Scientist: The target is a nucleotidyltransferase substrate binding protein like sequence from Rhodospirillaceae, possibly a single domain. The site is mostly helical.

Target: MDRVKERLQLADKAQATLFAALDNDALPPVERRDVCILRFVYSFEATWKDAQAVLRKRHGGVANTPRAAIRSCVTAGILDEPTGEAALHMVDDRNLASHTYNERLAQDLERNLPAHADAPRAWLDGLTAA

Starting minibinder, 86 residues: DSSSSAVKKFIYDMIKEMFEVLASWEEDDEDDDDDDDDEADELERKILNLLEEADGNVDSKELAKLKKLFFKFIDAISNSSSSSSQ

This is the structural model for those sequences.
Amino acid sequence: MDRVKERLQLADKAQATLFAALDNDALPPVERRDVCILRFVYSFEATWKDAQAVLRKRHGGVANTPRAAIRSCVTAGILDEPTGEAALHMVDDRNLASHTYNERLAQDLERNLPAHADAPRAWLDGLTAA
Amino acid sequence: DSSSSAVKKFIYDMIKEMFEVLASWEEDDEDDDDDDDDEADELERKILNLLEEADGNVDSKELAKLKKLFFKFIDAISNSSSSSSQ
């Protein structure tokens, strides 16, 4: 089985479970927030690592950070510029995740997650087509 | 806190699954292996030890520790190429 294709499918599943968690009112509020933040960080990590692999294998590029991977994907035509800008904003929120021991930061991060719904799907579609 | 054992176990199992996937991908990407990833290896070992010590019941302290280690692991594997101290 193509390993990159397998990893892209896992990233797609990760995004779907994030969206399911965002709509899940069955969990207590703090635990729901924990689940949503964890799912966001995981889905972003999976997606940019897939971008790194696609860039290396199919475009001969090296992208050693999430921001470098996003910028290289825009240059390669995998992302358009508006989607690339949205993905760069996701990096800011992903970088805040390790500081969610601060309650206000955790609440702010959770509030922003729905705005990150479209860019990851567009990114994975571009990676799959590359 | 007031979360039930079932909810804590759900979150614990979720983190375990996510960690196992990402750790497997780090092994797959070893063709560019360098020794600058010592922090990620240390965090992976700490997470594995924590998961091994679990006996089927997860309390709030153990879950909080796993969450913290998992976020640190994510940072380490994403920043390993940004490298050396000044």

How do they meet?

Colleague: Binder helices 1 and 3 cover the target's V35, L38, V41 and Y42, with charged target residues such as R7, E45, K49 and R94 around them. All structures and binding outcomes here are computed predictions, not measurements.

Scientist: Each trial modifies the incumbent, the best design so far. Would F10→Y + I74→V + S85→N be a gain or a loss for binding?

Colleague: A predicted gain, so this becomes the incumbent. In helix 1, Y10 keeps phenylalanine's contact with target V35, and its hydroxyl adds a hydrogen bond to target R39. In helix 3, the smaller V74 still meets target V41 and E45, while loop position 85 makes no lasting contact. The new bond may help, but no replacement is isolated.

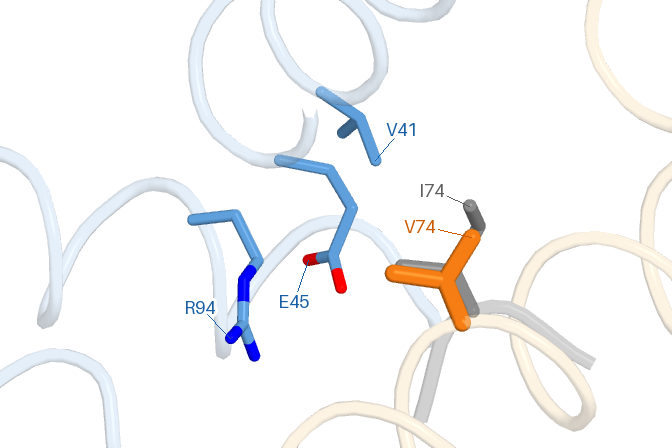
I74→V near target V41, E45 and R94, with the old side chain gray, the new one orange and target residues blue. In every panel, a dashed line is a polar contact in that particular model; some don't hold up in repeat predictions, and the text doesn't count them.

Scientist: Does V7→H + W25→V + E26→D bind more tightly than the incumbent?

Colleague: No, predicted binding is essentially unchanged. All three lie in helix 1. H7 trades target E31 for P28, V25 keeps target R7 and K49 but gives up L10, A46 and D50, and the shorter D26 loses the salt bridge to target K49. The contacts don't explain why this costs so little.

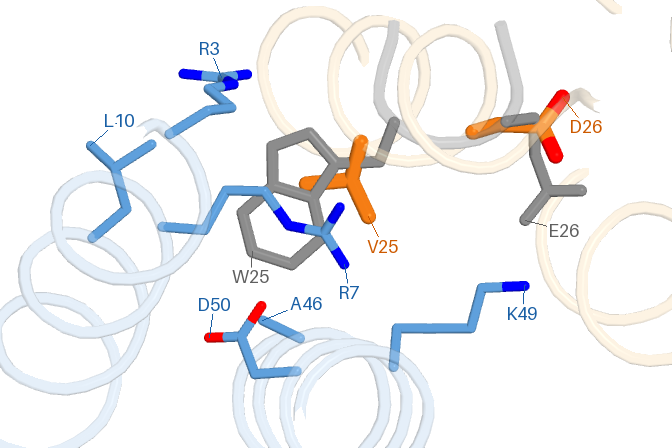
W25→V + E26→D near target R7, L10, K49 and D50.

Scientist: How does M18→W + W25→Y + D75→Y compare with the incumbent?

Colleague: It probably underperforms by a wide margin. In helix 1, bulky W18 leaves target L38 and R39 for L10 and A14, though it hydrogen-bonds to Y42. Y25 bonds to the backbone of target R7 but loses L10 and D50. In helix 3, uncharged Y75 forfeits the salt bridge to target R94. Any of these could contribute.

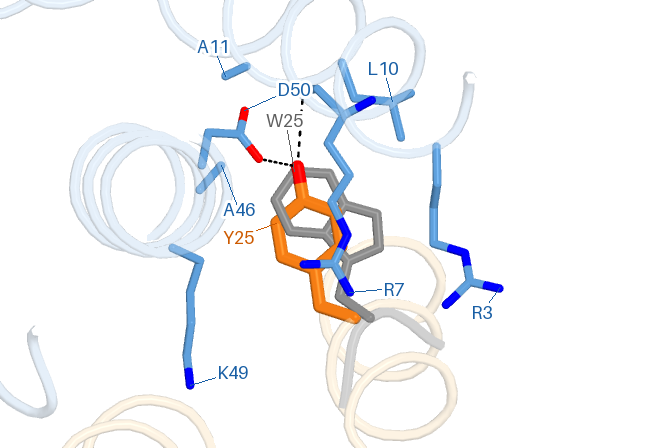
W25→Y near target R7, A46, K49 and D50.

Scientist: Is the M18→L + F19→V version a better binder?

Colleague: No, it is predicted to be poorer. Methionine at 18 spans target L38, R39 and Y42, whereas branched leucine reaches only Y42. That lost reach is a plausible cause, although position 19, which has no stable target contact, could matter to the binder's fold.

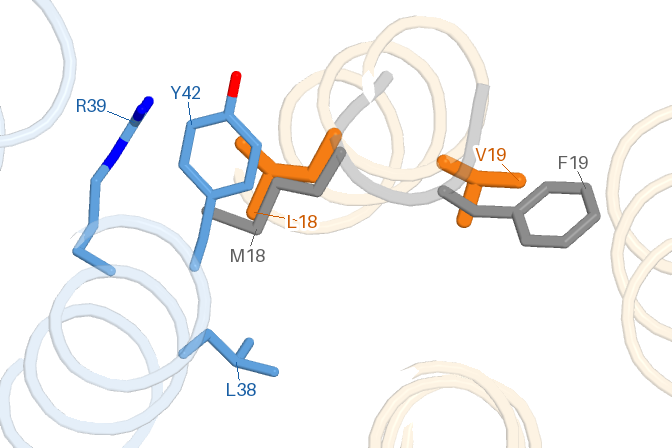
M18→L + F19→V near target L38, R39 and Y42.

Scientist: Is binding worse or better with V7→R + L22→N?

Colleague: Far worse in the prediction, with no reliable bound arrangement to inspect. In the incumbent, V7 rests on target L27 and E31, and helix 1 neighbor L22 on target Y42 and E45. Making both polar may remove needed nonpolar packing.

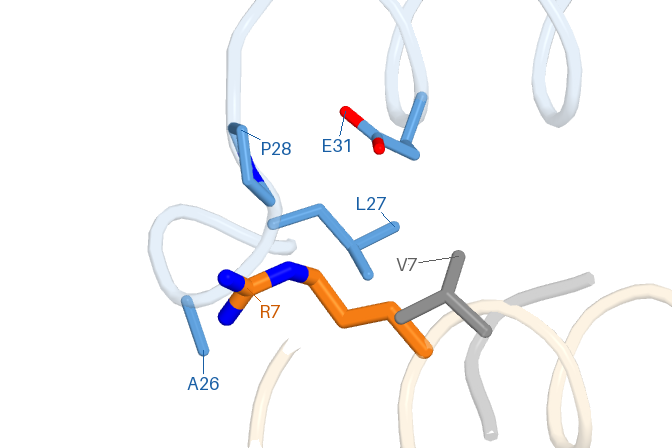
V7→R near target L27, P28 and E31.

Scientist: Would you label S78→T + S84→P gain, loss or neutral?

Colleague: Neutral, as predicted. In helix 3, threonine preserves serine's hydroxyl and its hydrogen bonds to target E45 and R94, adding a little packing against R94. Loop position 84 stays off the target.

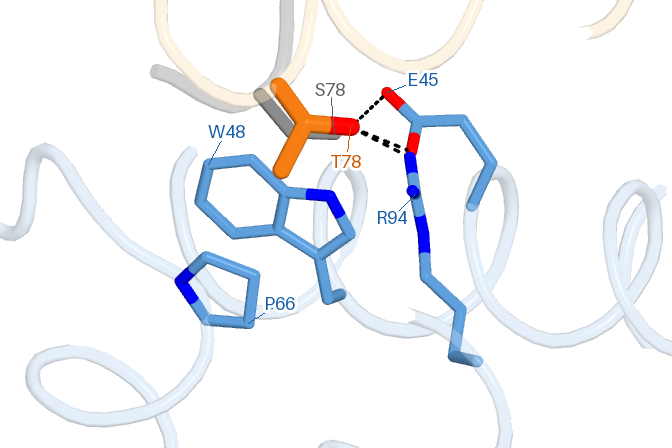
S78→T near target E45, W48, P66 and R94.

Scientist: Would V74→L + I77→L be a gain or a loss?

Colleague: A predicted loss. L74 retains target V41 and E45 and adds a backbone hydrogen bond to R94. However, L77 only grazes target W48 and K49, where isoleucine lies against K49 and makes a backbone hydrogen bond. The altered shapes may seat helix 3 less well.

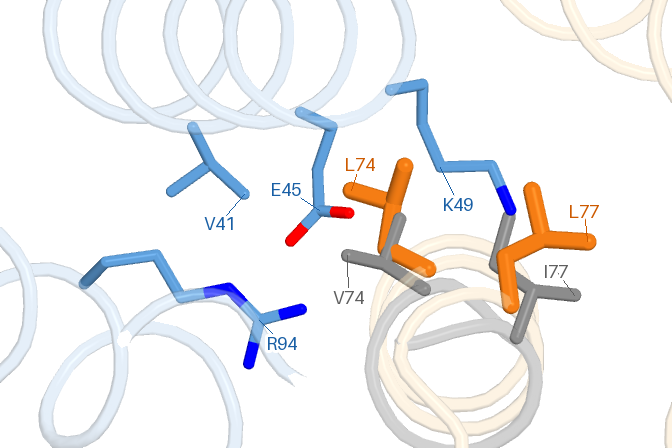
V74→L + I77→L near target V41, E45, K49 and R94.

Scientist: Does V7→I + W25→Y bind more tightly?

Colleague: Yes, it is predicted to, and it becomes the incumbent. The larger I7 adds target P28 to L27 and E31. Y25 gives up tryptophan's contact with target L10 but keeps R7, A46, K49 and D50, and hydrogen-bonds to D50 and the R7 backbone. A ring bearing a hydroxyl seems to suit this charged patch, though either replacement could account for the gain.

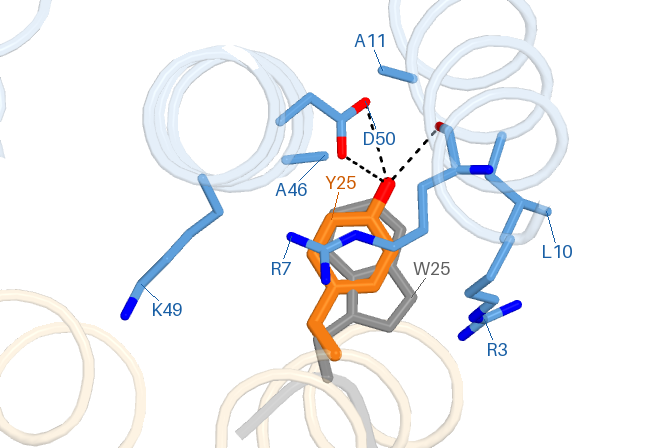
W25→Y near target R7, A46, K49 and D50.

Scientist: How do you evaluate S78→T + S80→T?

Colleague: It probably matches the incumbent. T78 again keeps the bonds to target E45 and R94 and leans on W48 and P66. In the loop, T80 loses only a glancing contact with target N64.

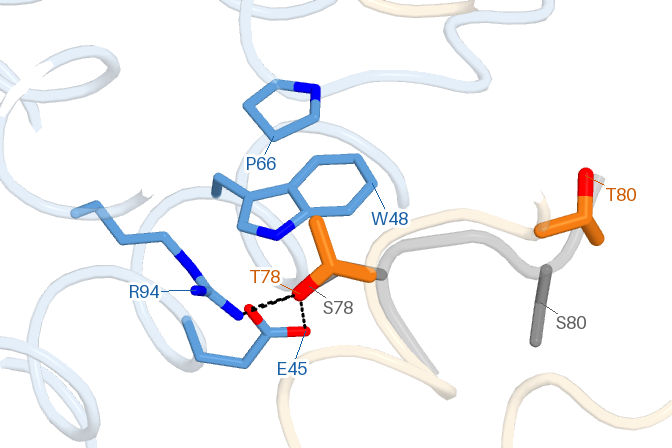
S78→T + S80→T with target E45, W48, P66 and R94.

Scientist: Is M18→L + L22→F + K67→H a better binder?

Colleague: No, the prediction is much poorer. L18 loses target R39, while F22 meets the same target Y42 and E45 as leucine. In helix 3, H67 keeps target L38 but loses the salt bridge to D34, as suits a shorter, mostly uncharged side chain. Both losses may contribute, as may the added bulk at 22.

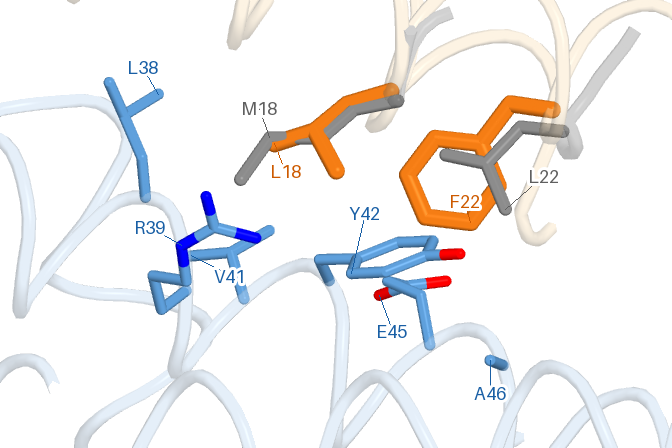
M18→L + L22→F near target L38, R39, Y42 and E45.

Scientist: Is binding worse or better with I15→R + F71→W?

Colleague: Much worse by prediction, and the binder has no dependable placement. In the incumbent, I15 in helix 1 and F71 in helix 3 both touch target L38, with F71 also reaching V41 and S98. A charge or a larger ring may fit badly on this nonpolar patch.

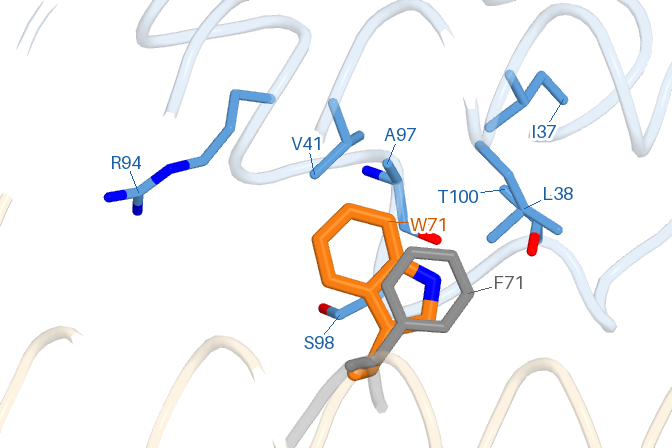
F71→W near target L38, V41 and S98.

Scientist: Gain, loss or neutral for I11→Q + S24→M + I77→G?

Colleague: A computed loss. In helix 1, polar Q11 keeps target V35 but loses E31, and M24 touches target R3 without serine's hydrogen bond. G77 retains the backbone bond to target K49 but has no side chain to lay against it or E45. Glycine may also loosen the helix.

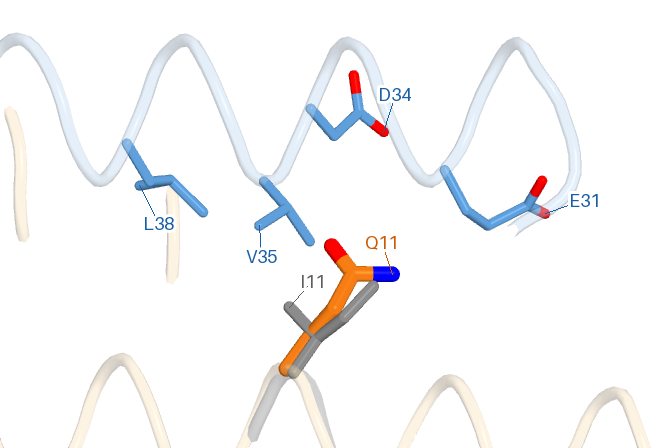
I11→Q near target E31, D34, V35 and L38.

Scientist: Would S81→K + S84→P be a gain or a loss?

Colleague: Neither, in the prediction. Both sit in the terminal loop, where S81 only brushes target N64 and neither new residue holds a contact, so there seems little to disturb.

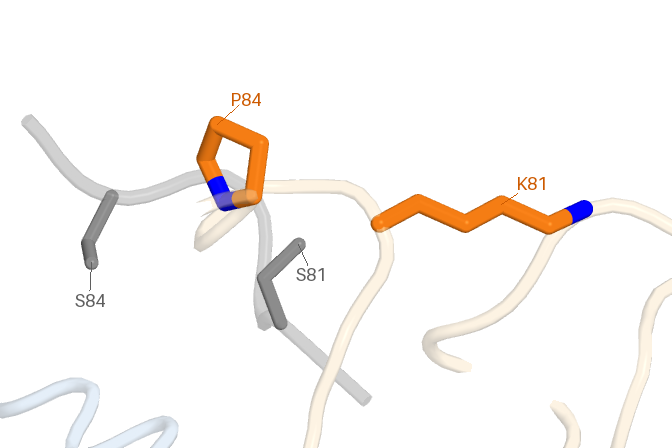
S81→K + S84→P, with the old binder laid onto the new pose and no target residue close enough to draw.

Scientist: Does D28→F + S82→A bind more tightly?

Colleague: No, predicted binding is weaker. D28 in helix 1 forms salt bridges with target R3 and R7, while phenylalanine makes no lasting contact. The nearby hydrogen bonds from binder S24 and Y25 also disappear. Since loop position 82 stays off the target, the lost negative charge is the likelier cause.

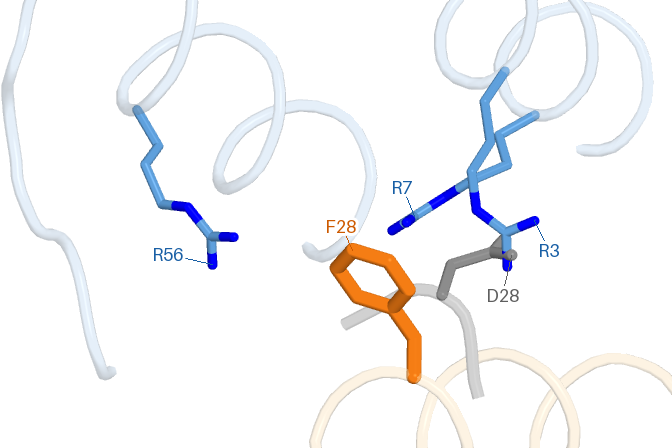
D28→F near target R3 and R7.

Scientist: How does M14→V + V74→M measure up?

Colleague: It probably underperforms the incumbent. In helix 1, M14 stretches across target V35, L38 and R39, but short valine keeps only R39. M74 adds target Y42, while binder L22, K67 and F71 each shed packing. Lost coverage at 14 or crowding at 74 could be responsible.

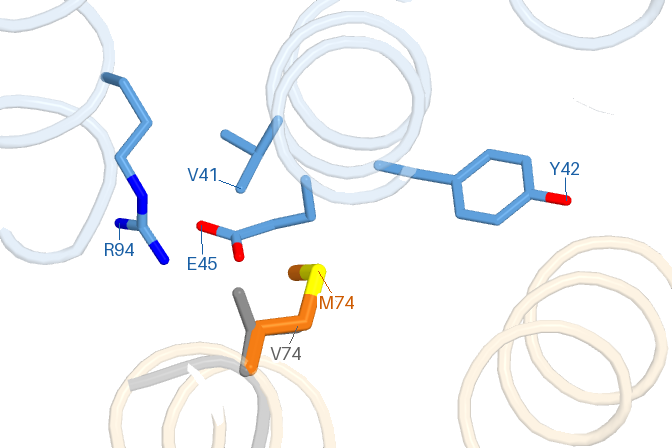
V74→M near target V41, Y42 and E45.

Scientist: Is S78→T + S82→V a better binder?

Colleague: No, they are predicted to be on par. T78 maintains the hydrogen bonds to target E45 and R94, and its extra packing again brings no evident benefit. V82, like serine, stays clear of the target.

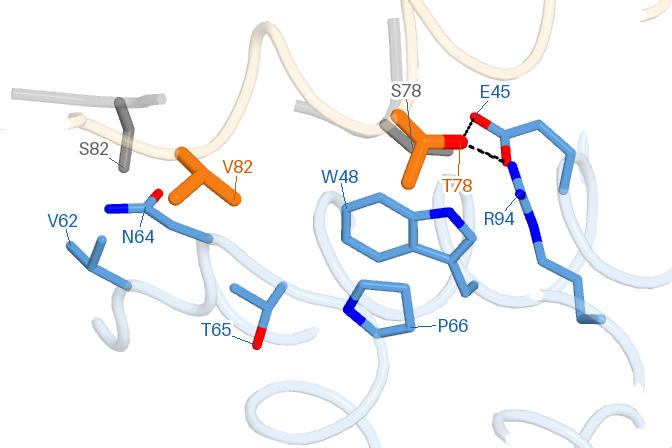
S78→T + S82→V with target E45, W48, P66 and R94.

Scientist: Is binding worse or better with I7→Y + D31→Y?

Colleague: Neither, by prediction. Y7 gives up target L27 and P28 but hydrogen-bonds to D34 and the E31 backbone, perhaps an even exchange. Binder loop position 31 has no stable contact with either side chain.

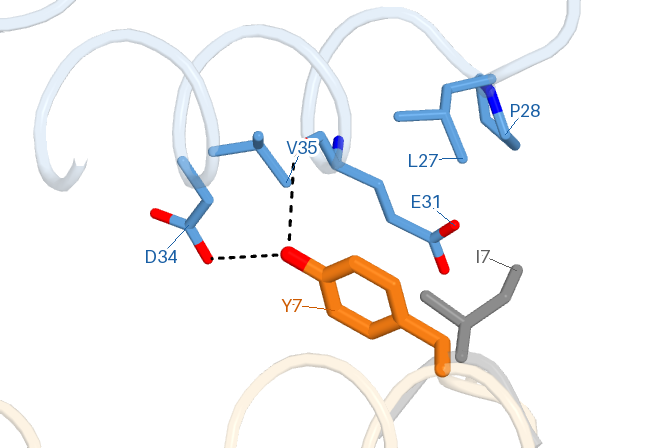
I7→Y near target L27, P28, E31 and D34.

Scientist: Which label fits Y25→I + F71→S: gain, loss or neutral?

Colleague: Predicted neutral. I25 still meets target R7, A46 and K49 but loses D50 and tyrosine's hydrogen bonds. Small S71 just skims target L38 and lets go of V41 and S98. The contacts don't account for this tolerance, which cautions against calling either ring essential.

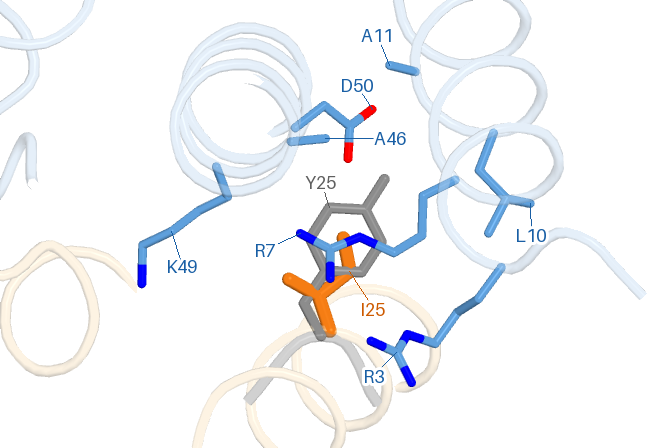
Y25→I near target R7, A46, K49 and D50.

Scientist: Would M18→F + S82→V be a gain or a loss?

Colleague: A large predicted loss. F18 leaves target L38 and R39, lying on Y42 and E45 instead. The binder shifts, and its L22 loses both of those residues. V82 makes no lasting contact and is tolerated alongside T78, which points to the rigid ring at 18.

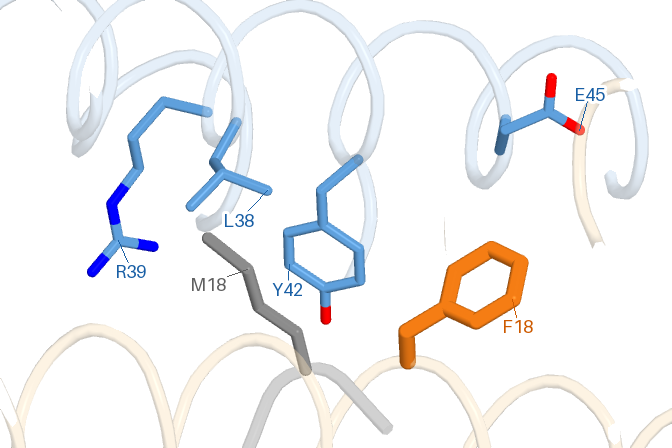
M18→F near target L38, R39, Y42 and E45.

Scientist: Which design comes out best overall?

Colleague: The one carrying V7→I + F10→Y + W25→Y + I74→V + S85→N. It is predicted to bind better than the start, with a confidently modelled interface, although Y10's earlier contacts don't persist in it.

Final sequence: DSSSSAIKKYIYDMIKEMFEVLASYEEDDEDDDDDDDDEADELERKILNLLEEADGNVDSKELAKLKKLFFKFVDAISNSSSSSNQ

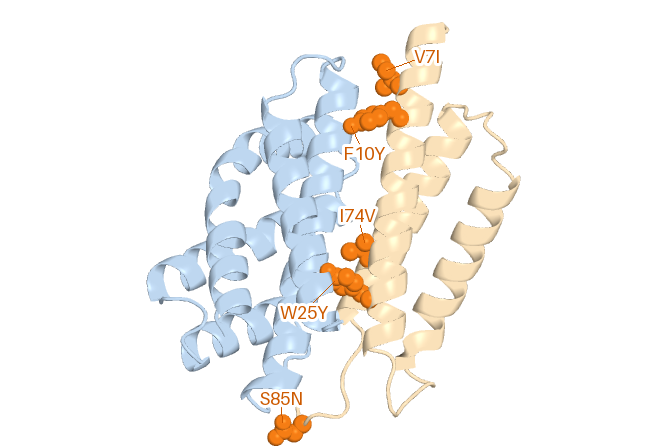
The final complex, with the target pale blue, the binder pale orange and side chains that differ from the start as orange spheres.

Scientist: What does this target want from a binder?

Colleague: The predictions favor nonpolar side chains over target V35, L38, V41 and Y42, supplied by binder I11, M14, I15, M18, L22 and V74. Flexible methionine at 18 has the strongest support, since every variant replacing it fares worse. Around that center, they favor an acid at 28 for target R3 and R7, K67 for target D34, D75 for target R94, I77 against target K49, and serine or threonine at 78 for target E45 and R94.

The best design has I7 and Y25, but both positions accept alternatives, and the terminal loop replacements appear to matter little. The predictions argue against rings or leucine at 18, larger side chains at 74, polar or charged groups in the nonpolar center, and removing the salt bridges at 28, 67 and 75. Because the replacements come in combinations, these single-position preferences remain inferences.